Student: The target is acyl carrier protein from Pseudomonas, with this sequence: MSDFLTDESGLEHQVKKVLSDYFSVSWTTIEIHSRLVEDLYVDSVGVVEIVMALNEAFGIDLPEEGVEQWKTVGDICELVNATARSLDRIH

The starting design is a minibinder: SRRRRRLRRARRFLRREARRFYRRLVRAIRRRGRRPGERDAARDRFKKIIALARELRRYAPPDQRPAVDAYLDRVLLRLYRAYRRVRRALR

The predicted pose of the binder on its target:
């Protein structure tokens, strides 16, 4: 999980890979500032589908309070990162 | 008006189905710890519940789609939270 030299970039790439599989698009068309509703047209079912895909890819348990605050891909990356770091402290 | 009555009826129907769906989810999750792979089974069952929510939205008549969306907006993360709580209990 941890990559000190490319931690943010590597995490961002992995999140974009999960999202590209979900949307069936090239990961290069998904940007940090892409808005989930306005740009990617994610509905409520899509939010939970994405949450489960990310939980599986990263071995984490995203908290629903943080998911409720999602507006952009960058928000997703931040929550994944924060959740993964919290899990490392516990273990 | 007839349209408003139809939308209210559709929302009540979907509310009943979502409560039944939620109760089934809780019962399934509460049958924990009896067999190997119960955490995987809970995950797989929750993913099937998500797929059913997608089908319900996909096949909702156009005049009922907003009521379905409003309901799913309110309930899906609560169902996810319930899933998380049971998954933790199965550790």
């Amino acid at each position: 999980m941890s990559d000190f030299l490319t931690d943010e970039s590597g995490l961002e790439h992995q999140v974009k890979k999960v999202l590209s599989d979900y949307f069936s698009v090239s990961w290069t068309t998904i940007e940090i500032h892409s808005r989930l509703v306005e740009d990617l047209y994610v509905d409520s079912v899509g939010v939970v589908e994405i949450v489960m895909a990310l939980n599986e890819a990263f071995g984490i348990d995203l908290p629903e309070e943080g998911v409720e605050q999602w507006k952009t891909v960058g928000d997703i990356c931040e929550l994944v990162n924060a959740t993964a770091r919290s899990l490392d402290r516990i273990h | 008006s007839r349209r408003r009555r139809r939308l209210r009826r559709a929302r009540r129907f979907l509310r009943r189905e979502a409560r039944r769906f939620y109760r089934r989810l809780v019962r399934a999750i509460r049958r924990r710890g009896r067999r190997p792979g119960e955490r995987d089974a809970a995950r797989d069952r929750f993913k099937k519940i998500i797929a059913l929510a997608r089908e319900l939205r996909r096949y909702a008549p156009p005049d009922q789609r907003p009521a379905v969306d409003a309901y799913l907006d309110r309930v899906l993360l609560r169902l996810y939270r319930a899933y998380r709580r049971v998954r933790r209990a199965l550790r």

How does it sit?

Tutor: Its second and third helices lie against the target. Binder residues F46, I50, L76, Y80 and Y83 cover a hydrophobic patch formed by the target's V45, V48, V51 and M52. Around it, binder K47, R54, R57, R81, R84 and R87 pair with the acidic target residues D43, E49, E56, D61 and E64. All structures and binding changes here are a computational model's predictions, not observations.

Student: Taking the best design so far as the template, what does R87L do?

Tutor: Predicted affinity is about unchanged, so the template stays. R87, on the binder's third helix, forms a salt bridge with target D61, while leucine finds no lasting contact. That bridge seems dispensable here.

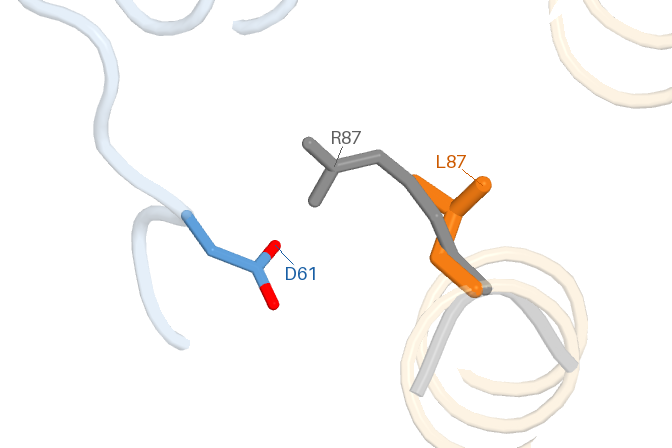
R87L beside target D61, with the old side chain gray, the new one orange and target residues blue. Each close-up shows one of several predicted models, with close polar atoms joined by dashes; a bond that most other predictions lack is treated as absent in the text.

Student: And R54V, on the second helix?

Tutor: Predicted affinity falls sharply. R54 bridges to the target's D43 and E49, hydrogen-bonds to its Y22 and rests against its V45. Valine only grazes V45. This acidic spot probably needs both the reach and the charge of arginine.

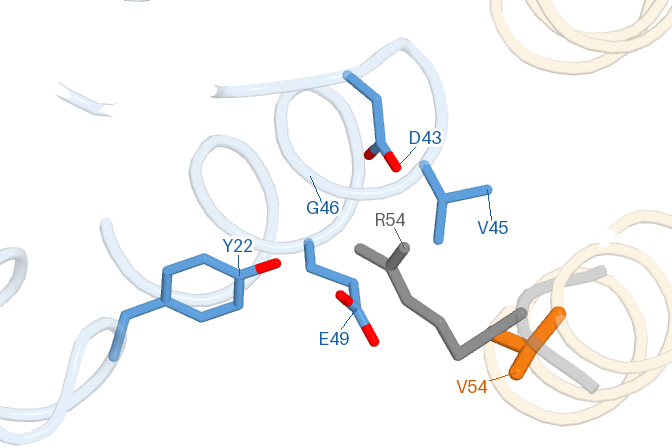
R54V with target Y22, D43, V45 and E49.

Student: What about R43I/R54S/R57M/L72Y?

Tutor: This mutant is predicted to bind far worse. S54 loses arginine's polar contacts, M57 cannot keep the salt bridge to target D43, and I43 gives up a marginal touch. Y72 settles against target V45, evidently without compensating. The loss of R54 is a likely cause, though the changes aren't separated.

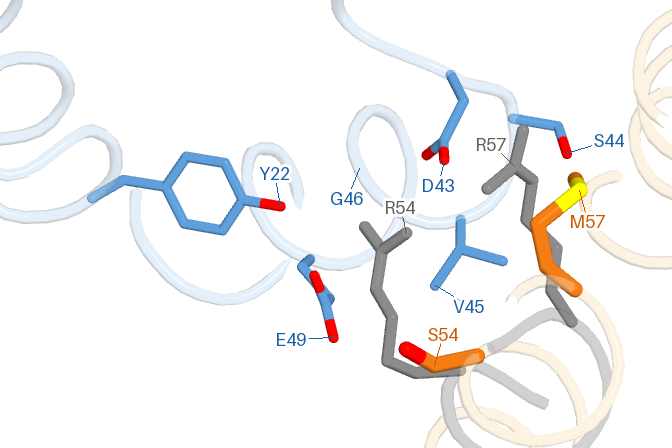
R54S and R57M with target Y22, D43, S44, V45 and E49.

Student: How does Y83V fare?

Tutor: It is predicted to diminish binding greatly. Y83, on the third helix, lies against target M52, which valine doesn't reach. Binder Y80 also loses M52, and K47 its bridge to target E56. The large ring may both cover the methionine and steady the surrounding interface.

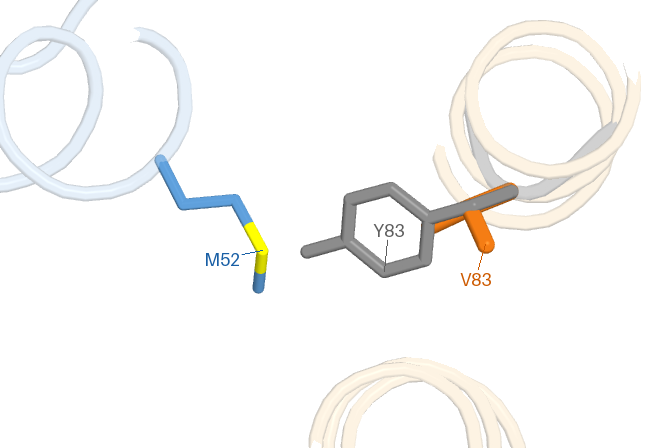
Y83V with target M52.

Student: What happens with V86A?

Tutor: Predicted affinity rises, and this mutant becomes the template. Neither side chain at this third-helix position holds a contact with the target. Elsewhere, binder A53 gains target V45 and D69 gains a backbone hydrogen bond with target S44, while D73 and L76 lose S44. Alanine favors helices more than valine does, which might help, but the contacts don't clearly explain the gain.

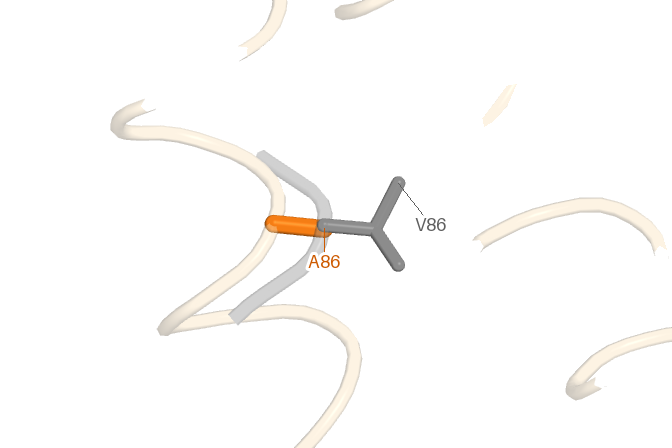
V86A, with no target residue near enough to be drawn.

Student: On that template, what does K47E/A53M/R81H/R84K do?

Tutor: It is predicted to bind much worse, with no reliable placement on the target, so only the old contacts can guide us. K47 paired with target E56, which glutamate would probably repel. Methionine might crowd target V45, beside A53, and the arginines at 81 and 84 both touched target E64. No single change can be blamed.

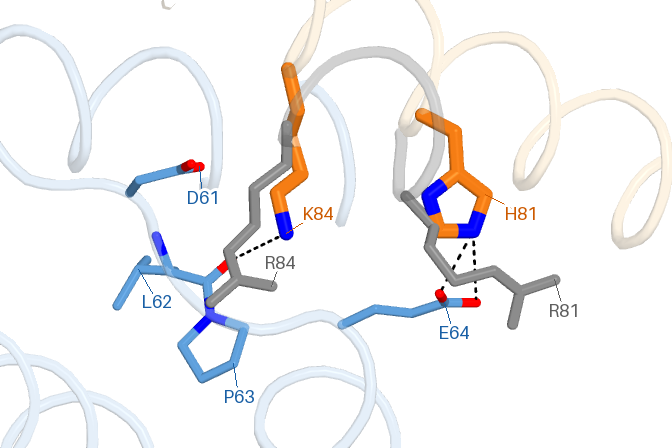
R84K and R81H with target D61, L62, P63 and E64.

Student: And R57K/L76N/Y80N/R85K?

Tutor: Predicted affinity falls steeply, and the pose becomes uncertain. L76 covered target V45 and V48. Y80 nestled among target V51, M52, L62 and E64, hydrogen-bonding to N55 and the L62 backbone. Small, polar asparagines would plausibly leave that surface poorly covered. The lysine swaps preserve charge and look milder, but aren't tested alone.

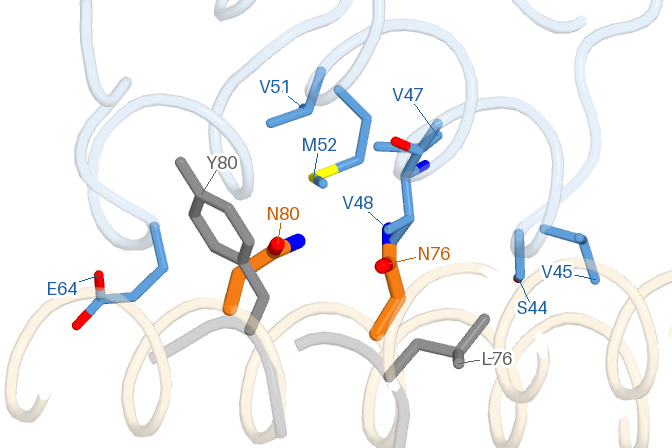
Y80N and L76N laid onto the template's pose, with target V45, V48, V51 and M52.

Student: What about R57Y/L77M/R84Y/R85L?

Tutor: Together they are predicted to boost binding, making this the new template. Y84 lies along the target's D61, L62 and P63 loop, giving up arginine's backbone hydrogen bond to D61 and bridge to E64. M77 reaches target E64 and V67, where leucine touched E68. Y57 merely brushes target D43, losing a salt bridge, and position 85 stays out of contact. Binder D69 also adds hydrogen bonds to target S44, and L72 meets target V45. Better packing may outweigh the lost bridges, though the credit belongs to the whole set.

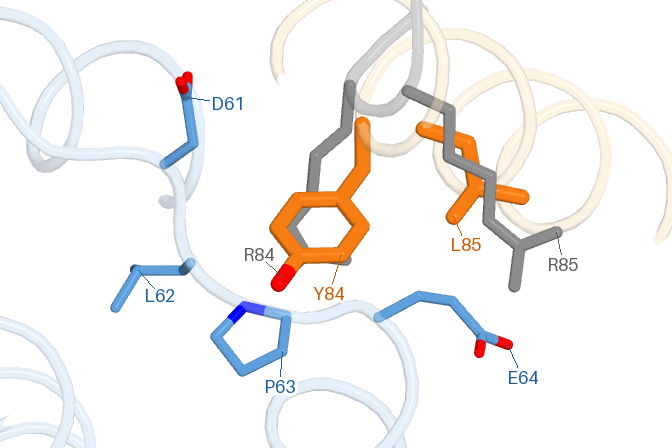
R84Y and R85L with target D61, L62, P63 and E64.

Student: How does R54E/L72A/R81K/R91N compare with it?

Tutor: Predicted affinity falls a long way, and no dependable pose emerges. Glutamate at 54 would face target D43 and E49, so repulsion is a reasonable suspect. Alanine would also offer target V45 less surface than L72 did. R81 bridged to target E64, which lysine might still manage, and the terminal R91 hardly reached the target.

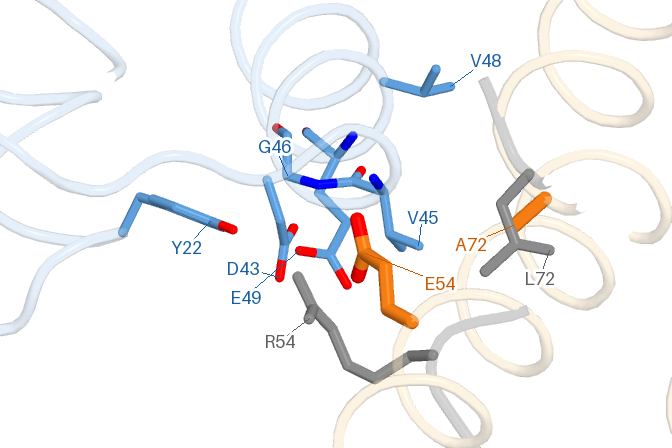
R54E and L72A laid onto the template's pose, with target D43, V45, V48 and E49.

Student: What does F46L/R54M/L76F/Y83F give?

Tutor: A mutant predicted to bind far worse, whose position on the target is unresolved. Methionine is long but uncharged, so it cannot replace R54's salt bridges. The other changes stay hydrophobic but reshape the side chains covering target V45, V48 and M52, and could contribute too.

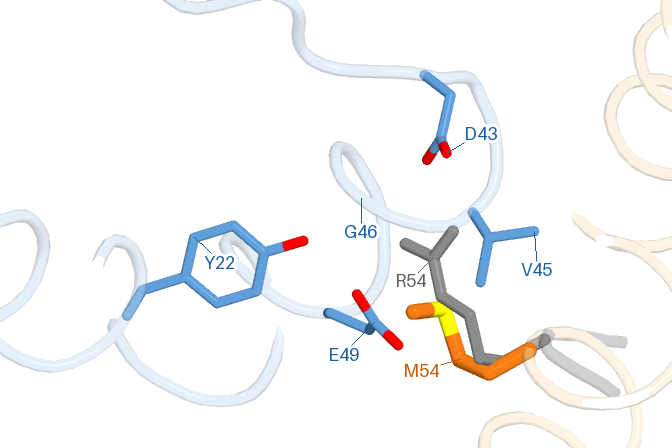
R54M laid onto the template's pose, with target Y22, D43, V45 and E49.

Student: And R43G/D69E/Y83D/R91K?

Tutor: These are predicted to diminish binding severely. D69, on the third helix, hydrogen-bonds with target S44, whereas the longer glutamate just skims it. D83 loses target M52, as valine did, and G43 drops a faint contact there. K91 gains a bridge to target D61, apparently too little to offset the losses.

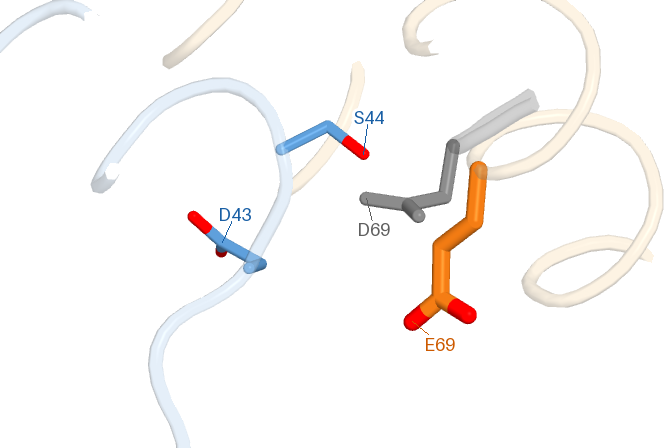
D69E with target D43 and S44.

Student: What about R54K/Y57L/R81S/R87D?

Tutor: Predicted affinity falls markedly. K54 keeps the bridge to target E49 but not to D43, perhaps because lysine lacks arginine's broad, forked tip. L57 rests against D43, and S81 touches target E64 without a bridge. D87 puts negative charge beside target D61, which may cost more than simply removing the arginine did.

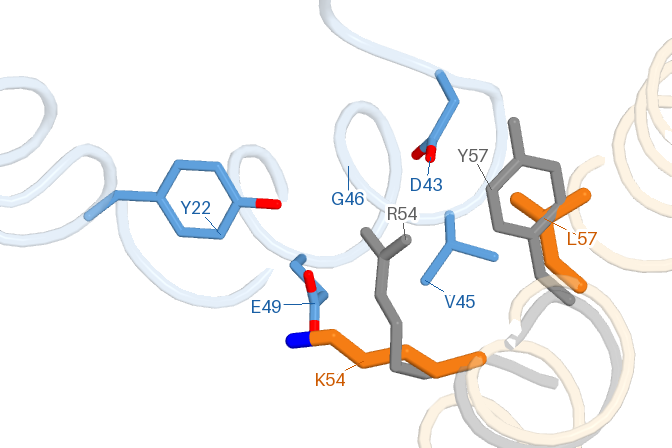
R54K and Y57L with target Y22, D43, V45 and E49.

Student: How does K47R/I50T/D69N/M77F do?

Tutor: It is predicted to bind much worse, and its pose can't be trusted. Threonine would put a polar group where I50 meets target V48 and E49, and a rigid phenylalanine might not fit where M77 meets target E64 and V67. The other swaps could disturb K47's bridge to target E56 and D69's bonds to target S44. The cause remains open.

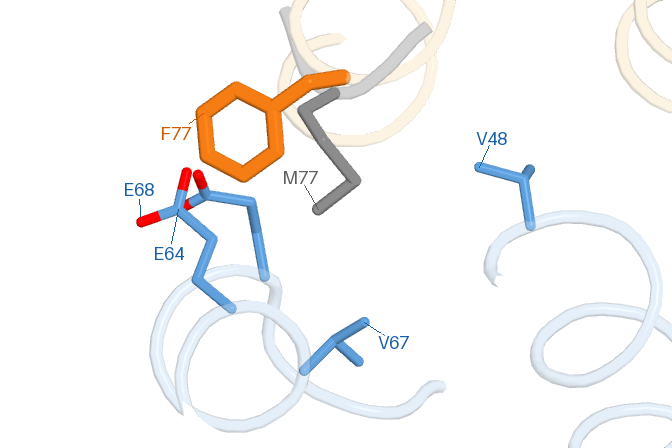
M77F laid onto the template's pose, with target V48, E64, V67 and E68.

Student: And R43N/A53N/M77A/R81K?

Tutor: Predicted affinity falls heavily, again without a credible pose. Alanine would remove most of the side chain that M77 lays against target E64 and V67, while N53 brings a polar group near target V45. R43 contributed little contact, and K81 retains its charge. Lost packing is plausible, but unproven.

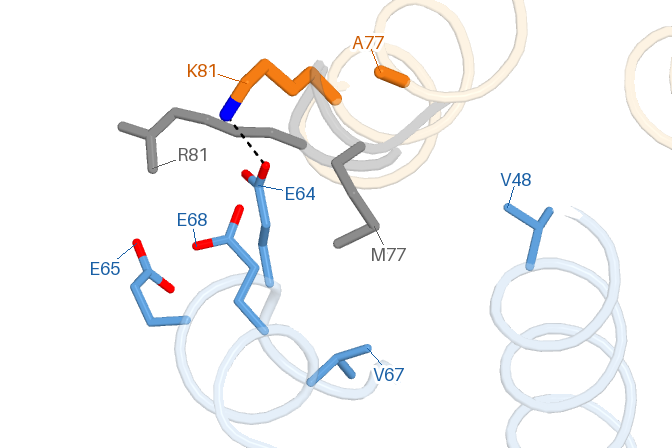
R81K and M77A with target V48, E64, V67 and E68.

Student: What does F46L do by itself?

Tutor: It is predicted to diminish binding substantially. F46, on the second helix, spans target V48 and M52, but leucine keeps only M52. Binder R43 and K47 move against M52, while Y83 loses it and L72 loses target V45. The ring's breadth seems to matter, beyond its being hydrophobic.

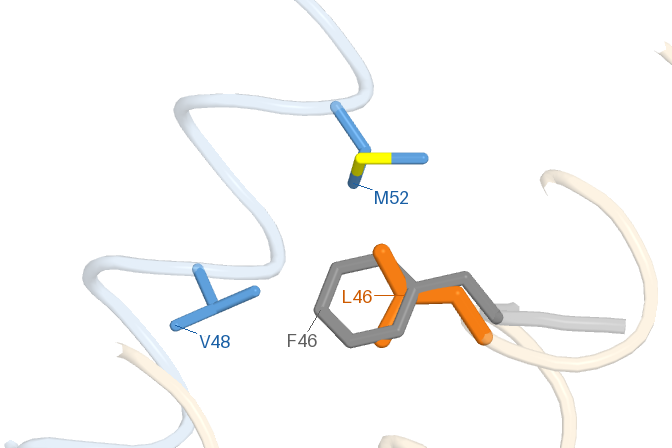
F46L with target V48 and M52.

Student: And R81N?

Tutor: Predicted affinity holds roughly steady, and the template is kept. Asparagine still touches target E64 but forms no salt bridge. That bridge appears optional, hinting that the earlier mutants altering position 81 suffered mainly from their other changes.

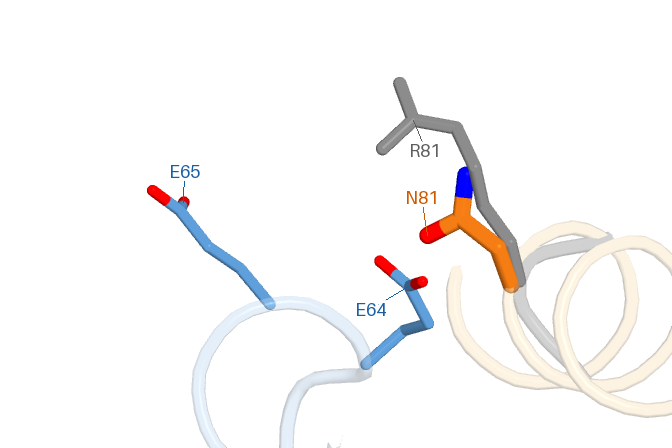
R81N with target E64 and E65.

Student: Which design comes out best overall?

Tutor: The one carrying R57Y/L77M/R84Y/R85L/V86A. It is predicted to bind far better than the start, with a confidently modelled interface: SRRRRRLRRARRFLRREARRFYRRLVRAIRRRGRRPGERDAARDRFKKIIALARELYRYAPPDQRPAVDAYLDRVLMRLYRAYYLARRALR

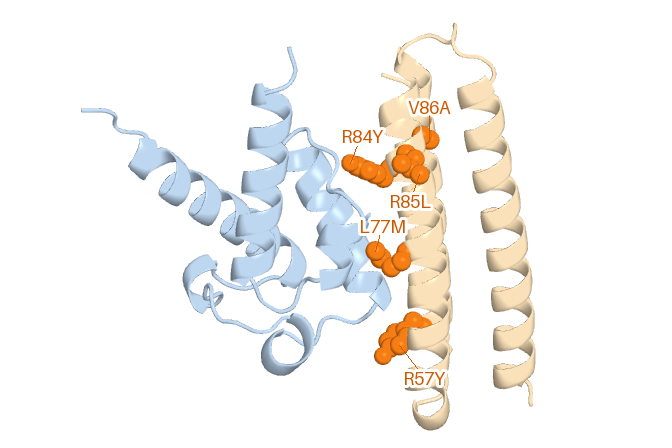
The final complex, with the target pale blue, the binder pale orange and side chains that differ from the start as orange spheres.

Student: So what does this target want from a binder?

Tutor: The predictions favor broad hydrophobic coverage of target V45, V48 and M52, with charge placed precisely at the edge. Single changes make the clearest case for aromatic rings at binder positions 46 and 83, and for arginine at 54, facing target D43 and E49. They also favor alanine over valine at 86, away from the interface.

On evidence from combined changes, the predictions favor hydrophobic I50, L76 and M77, tyrosines at 80 and 84 beside the target's D61 to P63 loop, and D69 bonding to target S44. The salt bridges from binder positions 81 and 87 each look expendable. Avoid shrinking the side chains over the hydrophobic patch or making them polar, replacing R54, and introducing negative charge opposite the target's acidic residues.